The target is a MaoC-like domain-containing protein from Mycobacteriales. Its site combines helices rich in aromatic and aliphatic side chains with strands that carry several positive charges.

Target sequence: MRSDSAASTATLAADDLEIGQRYDLGLFAVTESDIIDFSNHWDPQPFHCDPEVAREGYFGGIIASGVHTFAIFQRLAASAIYSSWAVIAGRRISDIELPRPVRGGMELHGSVTVVDIRHDKPGRSLVCIAGQLTAGEETVFSLRCEMYVRNTAS

Starting minibinder, 64 residues: MKTINERTEELAKEDLTFEEIKEFAKQFIKDNGLEEDYADSESFFKFWLWVVLMILGNKIGLAQ

This is the structural model for those sequences.
């Protein structure tokens, strides 16, 4: 492996971001077994874990926990943007919506828009994003998130 | 100095309790000089939740 490709990953400071900029976070394929495994550990309600109970219940089948759906978004965001931005720390999560259930077999597409950038202190800004996951044309998850991001030094 | 993204990738390989994640969050704040910014319990709780979700998201990736 050449050292120039491994020398550094370009990291974007808050000064390098623009309000209105959109990011495609890629895709995540969800399986029913993933939903059951995650839910048994983190949200063990019968309609997330037991296919027979879920099939006969209100939802008509296994659906993902809201926690699971959020974690999928966070993984896509971390991989696509937080790893390339000079993120210091998350500050706020708000406006979480789960408009329709996530089921095994869905392919979730993530996207983020930078909606605000505010200078907070020397050396950092507060960056606000609007994020979502879609399955086809349907939104299954959305939020607002704020985080501190470094400004360019000196 | 490791970024929050790098640290949460490492932690996802461990079987941590929520309390252990809380201790990481406290230490990260201290190591980065952010104590005043997260002094109130609400701000700390939101950061901790953000970290928990980073870790859970990374665990999903490791299961692949």
């Amino acid at each position: 492996m050449r050292s120039d490709s491994a020398a550094s990953t370009a990291t974007l400071a808050a000064d390098d971001l623009e309000i209105g900029q959109r990011y495609d976070l890629g895709l995540f394929a969800v399986t029913e077994s993933d939903i059951i495994d995650f839910s048994n550990h983190w949200d063990p309600q019968p309609f997330h874990c037991d296919p027979e109970v879920a099939r006969e219940g209100y939802f008509g089948g296994i659906i993902a926990s809201g926690v699971h759906t959020f974690a999928i978004f966070q993984r896509l965001a971390a991989s696509a943007i937080y790893s390339s931005w000079a993120v210091i720390a998350g500050r706020r999560i708000s406006d979480i919506e789960l408009p329709r259930p996530v089921r095994g077999g869905m392919e979730l597409h993530g996207s983020v828009t930078v909606v605000d950038i505010r200078h907070d202190k020397p050396g950092r800004s507060l960056v606000c994003i609007a994020g979502q996951l879609t399955a086809g044309e349907e939104t299954v998850f959305s939020l607002r998130c704020e985080m501190y991001v470094r400004n360019t030094a000196s | 100095m490791k970024t929050i993204n790098e640290r949460t990738e490492e932690l996802a390989k461990e079987d941590l309790t929520f309390e252990e994640i809380k201790e990481f969050a406290k230490q990260f704040i201290k190591d980065n000089g952010l104590e005043e910014d997260y002094a109130d319990s609400e701000s700390f709780f939101k950061f901790w939740l953000w970290v928990v979700l980073m870790i859970l998201g990374n665990k999903i990736g490791l299961a692949q």

The binder meets this site mainly through its fourth helix, with further contacts from the other three. Every structure and binding outcome here is a computational prediction, not a measurement. Each mutant is built from, and compared with, the best design so far, called the parent sequence.

As a result of Met54Gln + Ile60Lys, predicted affinity decreases. In the parent sequence, Met54 lies against the target's Gln74, Ala78 and Tyr82, while Ile60 sits among its Phe28, Phe38, Ala71, Ile72 and Arg75. The mutant cannot be placed reliably. Polar side chains probably suit these largely nonpolar surfaces poorly, although the two replacements cannot be judged separately.

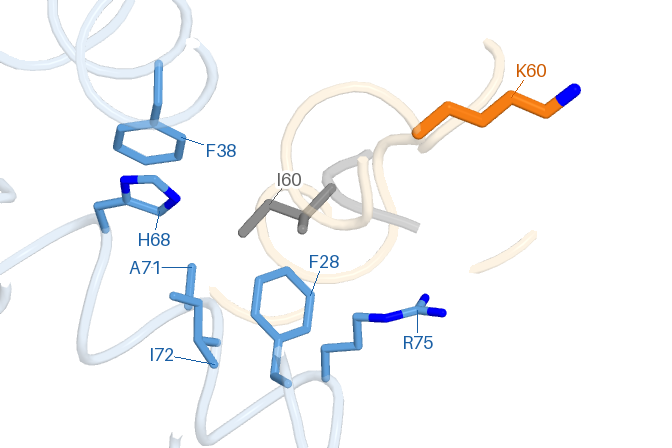
Ile60Lys, laid onto the parent's pose near Phe28, Phe38 and Ile72, with the old side chain gray, the new one orange and target residues blue. These views use one predicted model apiece and draw its polar contacts as dashes; some don't hold up in repeat predictions, and the text doesn't count them.

Following Leu34Val, the modelled complex is much less stable. Leu34, in the binder's third helix, rests on target Ile88, whereas the mutant has no dependable binding mode. Valine is shorter and less favorable in helices, which may contribute, but that contact alone hardly explains so large a loss.

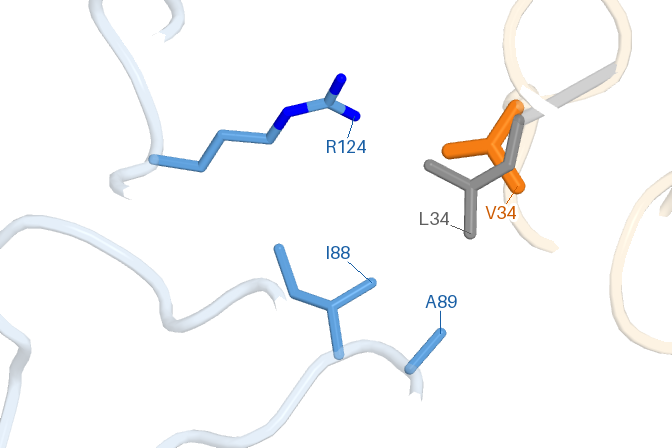
Leu34Val beside target Ile88, Ala89 and Arg124.

When introduced into this binder, Asp37His severely impairs predicted binding. Asp37, also in the third helix, forms salt bridges with target Lys121 and Arg124, and its backbone hydrogen-bonds to Arg91. With histidine, no convincing complex emerges, suggesting that this basic patch needs a negative partner.

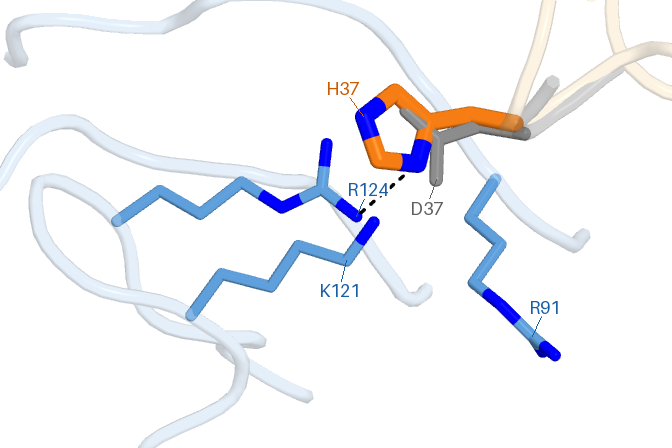
Asp37His beside target Arg91, Lys121 and Arg124.

As a result of Trp50His, computed affinity falls sharply. From the fourth helix, Trp50 presses against target Tyr82, Val87, Gly90 and Ile93, and its backbone hydrogen-bonds to Gln74. The mutant's placement is uncertain; a smaller, more polar ring presumably cannot cover this hydrophobic surface.

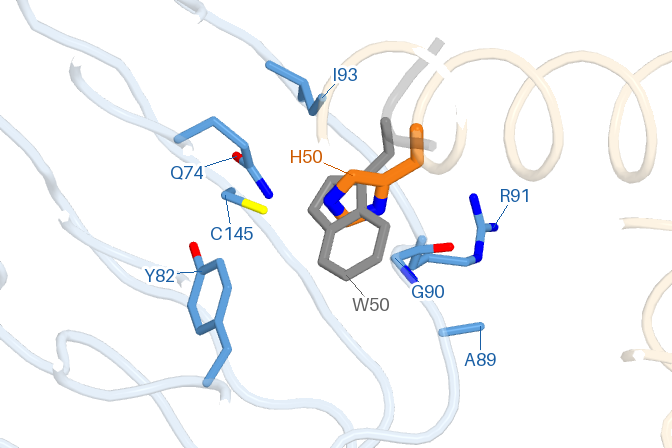
Trp50His among target Gln74, Tyr82, Gly90 and Ile93.

Following Leu56Ile + Ala63Lys, the predicted complex is more stable, and this mutant becomes the parent sequence. Ile56, in the fourth helix, keeps leucine's contacts with target Phe38 and Trp42 and adds Ala71. Binder position 63 makes no lasting contact before or after. A closer fit at 56 is a plausible explanation, but neither replacement is tested alone.

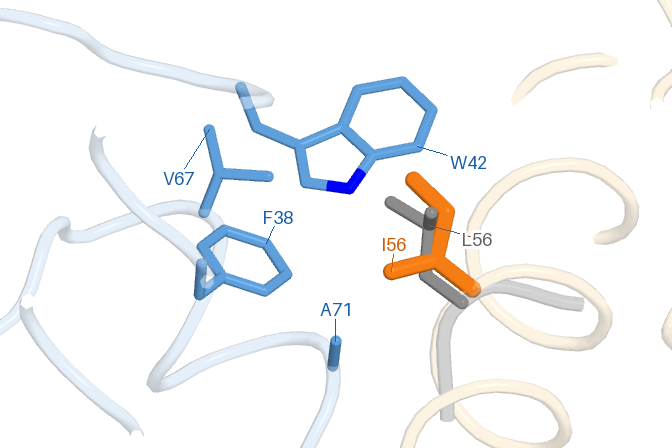
Leu56Ile beside target Phe38, Trp42 and Ala71.

When introduced together, Leu53Met + Asn58His improve predicted binding, and both are carried forward. Leu53 touches target Phe70 and Gln74; the longer, flexible methionine also reaches Val67 and Ala71. Further along the fourth helix, Asn58's hydrogen bond to target Arg75 gives way to a histidine that only brushes Arg75 and Ala78. Binder Trp50 loses its backbone hydrogen bond and Met54 some packing, while Ile60 gains contact with target Ile72. Broader nonpolar packing may outweigh the losses, though the credit belongs to the pair.

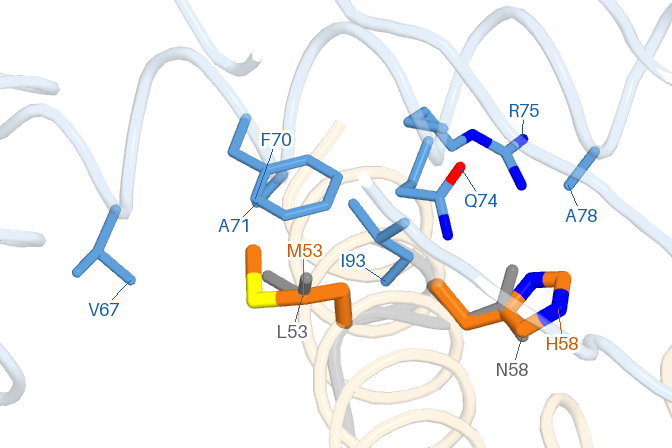
Leu53Met + Asn58His along target Val67, Phe70, Ala71, Gln74 and Arg75.

As a result of Met54Phe + Lys59Glu, expected affinity decreases. Phe54 retains contact with target Tyr82 and adds Ala78, but binder Asn5 loses its contact with Tyr82. Lys59 lies against target Trp42, which glutamate scarcely reaches. Either the new ring displaces a neighbor or the tryptophan prefers a long, positive side chain, or perhaps both.

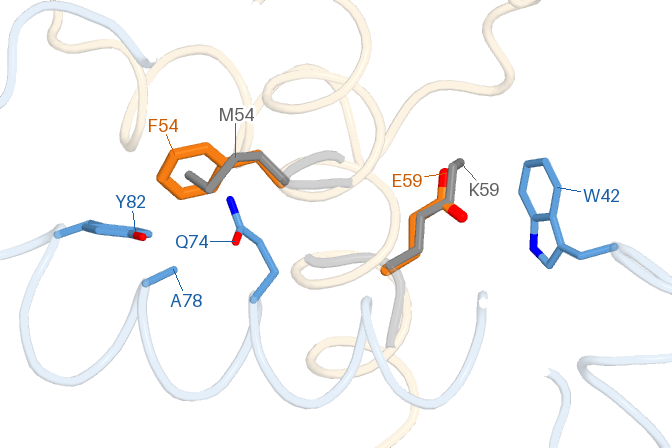
Met54Phe + Lys59Glu near target Trp42, Ala78 and Tyr82.

Following Lys46Ala + Trp50Arg, the modelled complex is far less stable. Ala46 still touches target Arg92 and removes a positive charge beside it, which ought to help. Arg50 hydrogen-bonds to target Tyr82 but gives up Val87 and Gly90, and binder Met53 and Met54 also lose packing. Placing a charge on the hydrophobic surface at 50 seems the likelier cause, although it is not isolated.

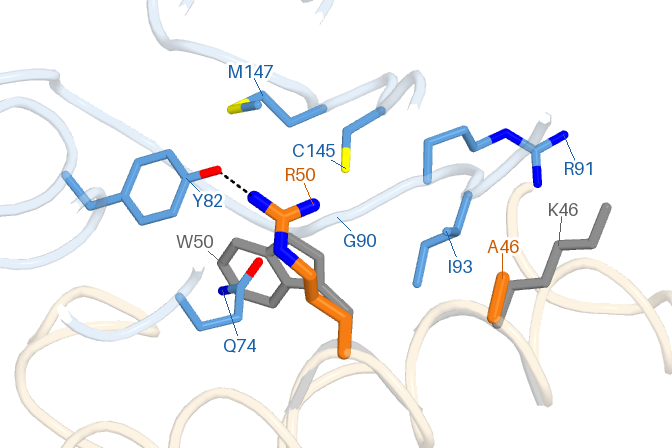
Lys46Ala + Trp50Arg near target Tyr82, Gly90, Arg91 and Ile93.

When introduced into this binder, Ile56Phe has essentially no effect on predicted binding. The ring keeps target Trp42 and trades Phe38 and Ala71 for Val67. One set of hydrophobic contacts apparently substitutes for another, and the parent sequence keeps Ile56.

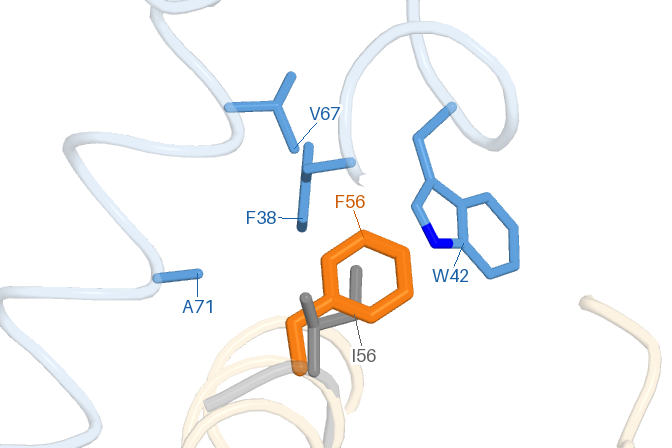
Ile56Phe among target Phe38, Trp42, Val67 and Ala71.

As a result of Lys46Asp, predicted affinity increases, and the replacement joins the parent sequence. Lys46, in the fourth helix, holds a positive charge close to target Arg92. Aspartate stays against that arginine and accepts a hydrogen bond from the backbone of target Ile93, while binder Trp50 recovers its backbone bond to Gln74. Relief of repulsion and the added hydrogen bonding probably both contribute.

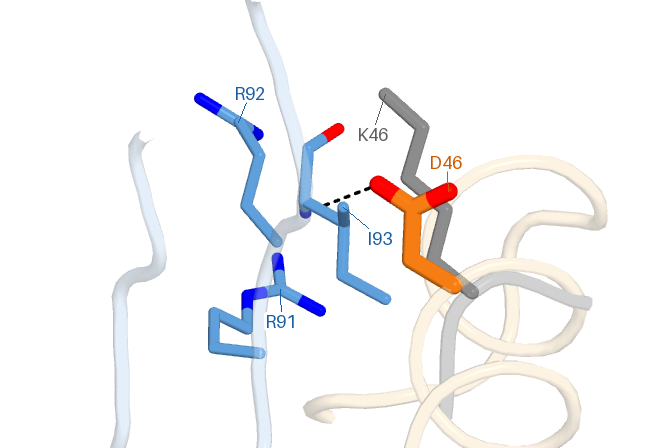
Lys46Asp beside target Arg91, Arg92 and Ile93.

Following Trp50Phe, the computed complex is about equally stable, so Trp50 stays. Phenylalanine keeps target Tyr82 and Gly90 and gains Cys145, while losing Val87, Ile93 and the backbone bond to Gln74. Set beside histidine and arginine, it suggests that this position needs a large nonpolar ring, though not necessarily tryptophan.

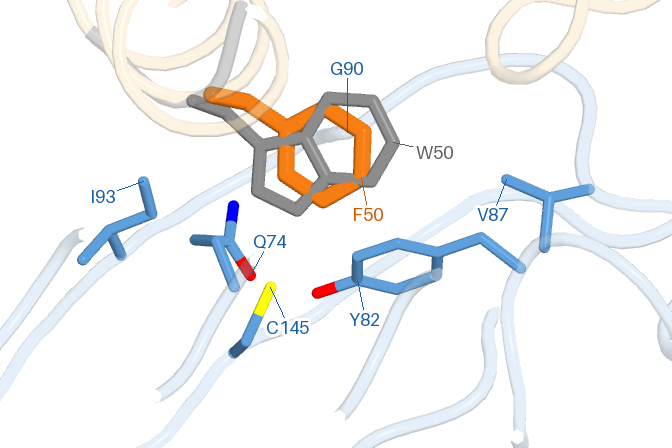
Trp50Phe among target Tyr82, Val87, Gly90, Ile93 and Cys145.

When introduced into this binder, Gly57Trp greatly impairs modelled binding. Gly57, in the fourth helix, only grazes target Ala71 and Arg75. Tryptophan settles against Phe28 and Arg75, but binder Ile56 loses target Ala71, and Ile60 loses both Phe28 and Ala71. Although contacts appear elsewhere, the bulky ring seems to push its neighbors out of place.

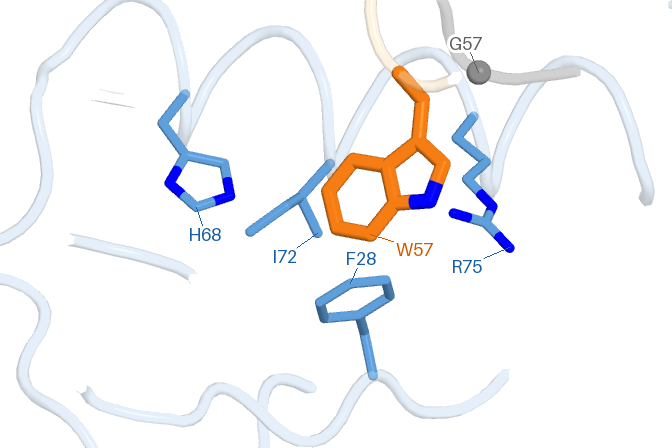
Gly57Trp near target Phe28, His68, Ile72 and Arg75, with the old binder laid onto the new pose.

As a result of Asn5His + Asp37Trp, predicted affinity drops steeply. In the first helix, position 5 moves from target Tyr82 to Ala78 and Ser83. Trp37 lies against target Ile88, Arg124 and Tyr148, but the salt bridges and the backbone bond to Arg91 disappear. Together with Asp37His, this suggests that extra packing cannot replace the negative charge, though His5 may share responsibility.

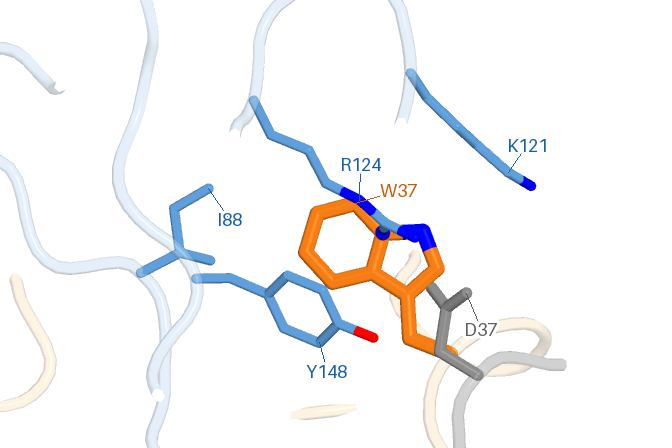
Asp37Trp beside target Ile88, Lys121, Arg124 and Tyr148.

Following His58Ala, the modelled complex is about as stable as before, and His58 is retained. Histidine's glancing contacts with target Arg75 and Ala78 vanish, with small shifts in packing elsewhere. This side chain appears to contribute little.

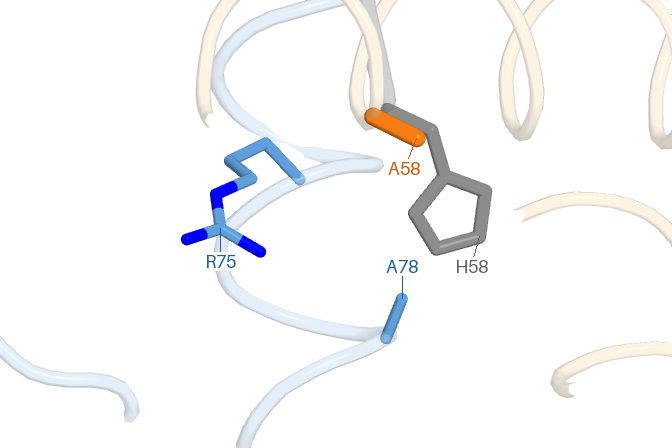
His58Ala near target Arg75 and Ala78.

When introduced together, Asp40Tyr + Ile60Tyr strongly impair predicted binding. Asp40, in a binder loop, skims target Arg91, and tyrosine there finds no steady partner. Tyr60 keeps target Phe28 and Ile72 and hydrogen-bonds to His68, but loses Phe38 and Ala71. The pocket may fit a compact aliphatic side chain better, although an effect on the loop cannot be excluded.

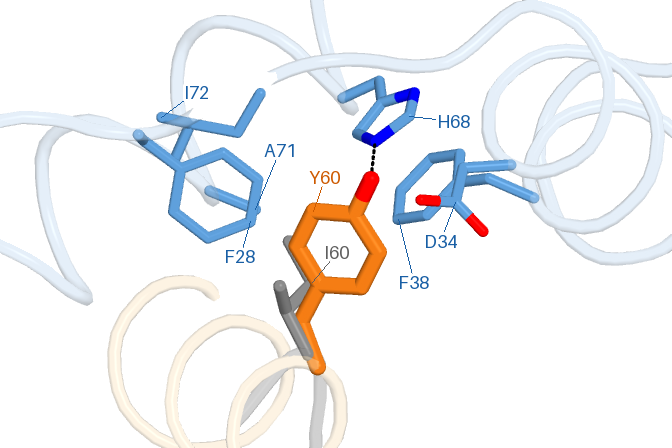
Ile60Tyr among target Phe28, Phe38, His68, Ala71 and Ile72.

As a result of Asp46Glu + Gly57Thr, computed affinity decreases greatly. The mutant has no trustworthy pose, so its contacts are unknown. A longer acid might disturb Asp46's bond to target Ile93, or threonine might crowd the space between Gly57 and target Ala71 and Arg75.

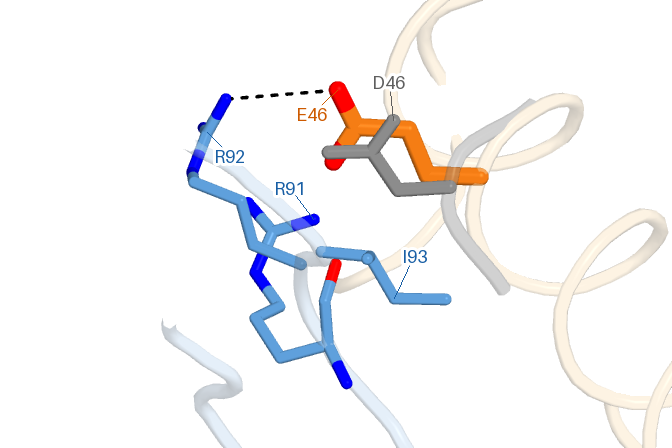
Asp46Glu beside target Arg91, Arg92 and Ile93.

Following Phe47Val, the predicted complex is less stable. Phe47, in the fourth helix, covers Ala89 and Gly90 on a target strand, and valine hardly reaches them. Such small residues leave a flat surface that probably favors a broad ring.

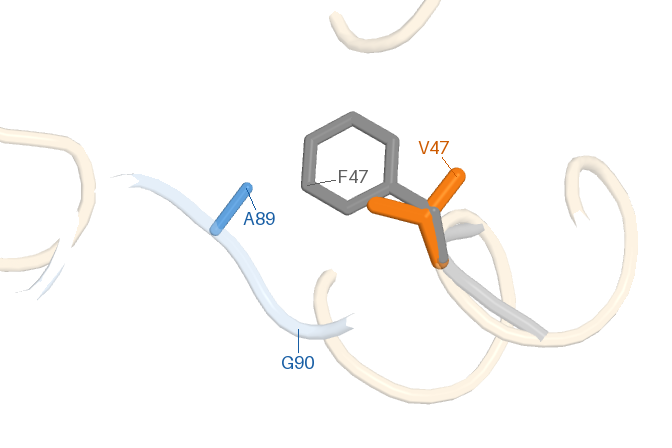
Phe47Val over target Ala89 and Gly90.

When introduced together, Asp46Glu + Phe47Val impair modelled binding. Val47 again falls short of the strand, while Glu46 preserves the contact with target Arg92 and the bond to Ile93. Binder Ser43 and Trp50 lose their hydrogen bonds to target Arg91 and Gln74. Valine alone could account for a decline. Since glutamate permits a defined pose here, threonine becomes the stronger suspect in Asp46Glu + Gly57Thr.

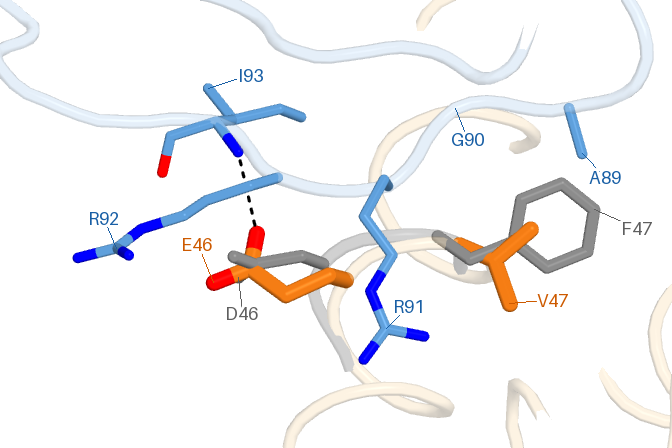
Asp46Glu + Phe47Val along target Ala89 through Ile93.

As a result of Leu34Pro + Gly57Ser, expected affinity is much lower. In this parent sequence Leu34 makes only marginal contacts, as does proline, but proline can disrupt a helix. Ser57 presses on target Gln74 and Arg75; binder Met54 gains packing, while Met53 and Ile60 lose some and Trp50 loses its backbone bond. Helix distortion, crowding at 57 or both could be responsible.

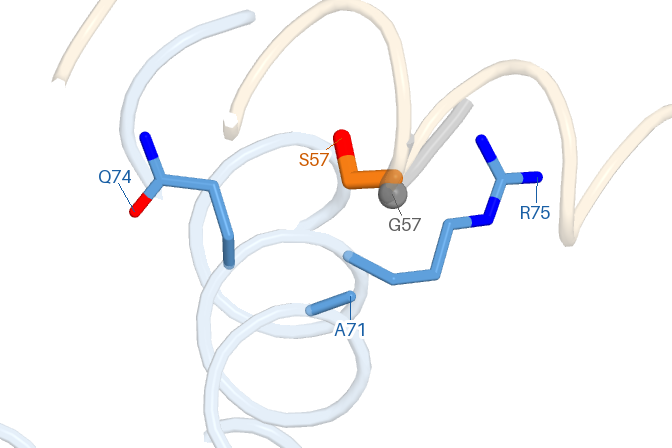
Gly57Ser beside target Ala71, Gln74 and Arg75.

The best design overall carries Lys46Asp + Leu53Met + Leu56Ile + Asn58His + Ala63Lys. It is predicted to bind far better than the starting design, with a confidently modelled interface.

Final sequence: MKTINERTEELAKEDLTFEEIKEFAKQFIKDNGLEEDYADSESFFDFWLWVVMMIIGHKIGLKQ

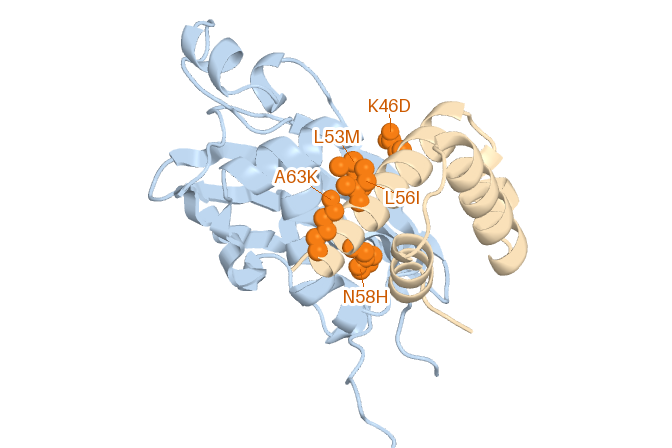
The final complex, with the target pale blue, the binder pale orange and side chains that differ from the start as orange spheres.

Against this target, the predictions favor a helix with a closely fitted hydrophobic face. On the binder, that means a broad ring at 47 over target Ala89 and Gly90, tryptophan or phenylalanine at 50 beside target Tyr82, and isoleucine or phenylalanine at 56 against target Trp42. Methionines at 53 and 54, lysine at 59 and isoleucine at 60 also belong to the favored interface, although their evidence comes from paired replacements. Position 58 tolerates alanine.

Toward the target's basic strands, the predictions favor acids: binder Asp37 for target Lys121 and Arg124, and binder Asp46 for target Arg92 and the Ile93 backbone. They also favor keeping the binder's Leu34 and Gly57, even though both touch the target only lightly. They argue against losing the charge at 37, placing a positive charge at 46, shrinking 47, putting polar side chains into the hydrophobic face, or adding bulk at 57, where new contacts appear to come at the expense of neighboring ones.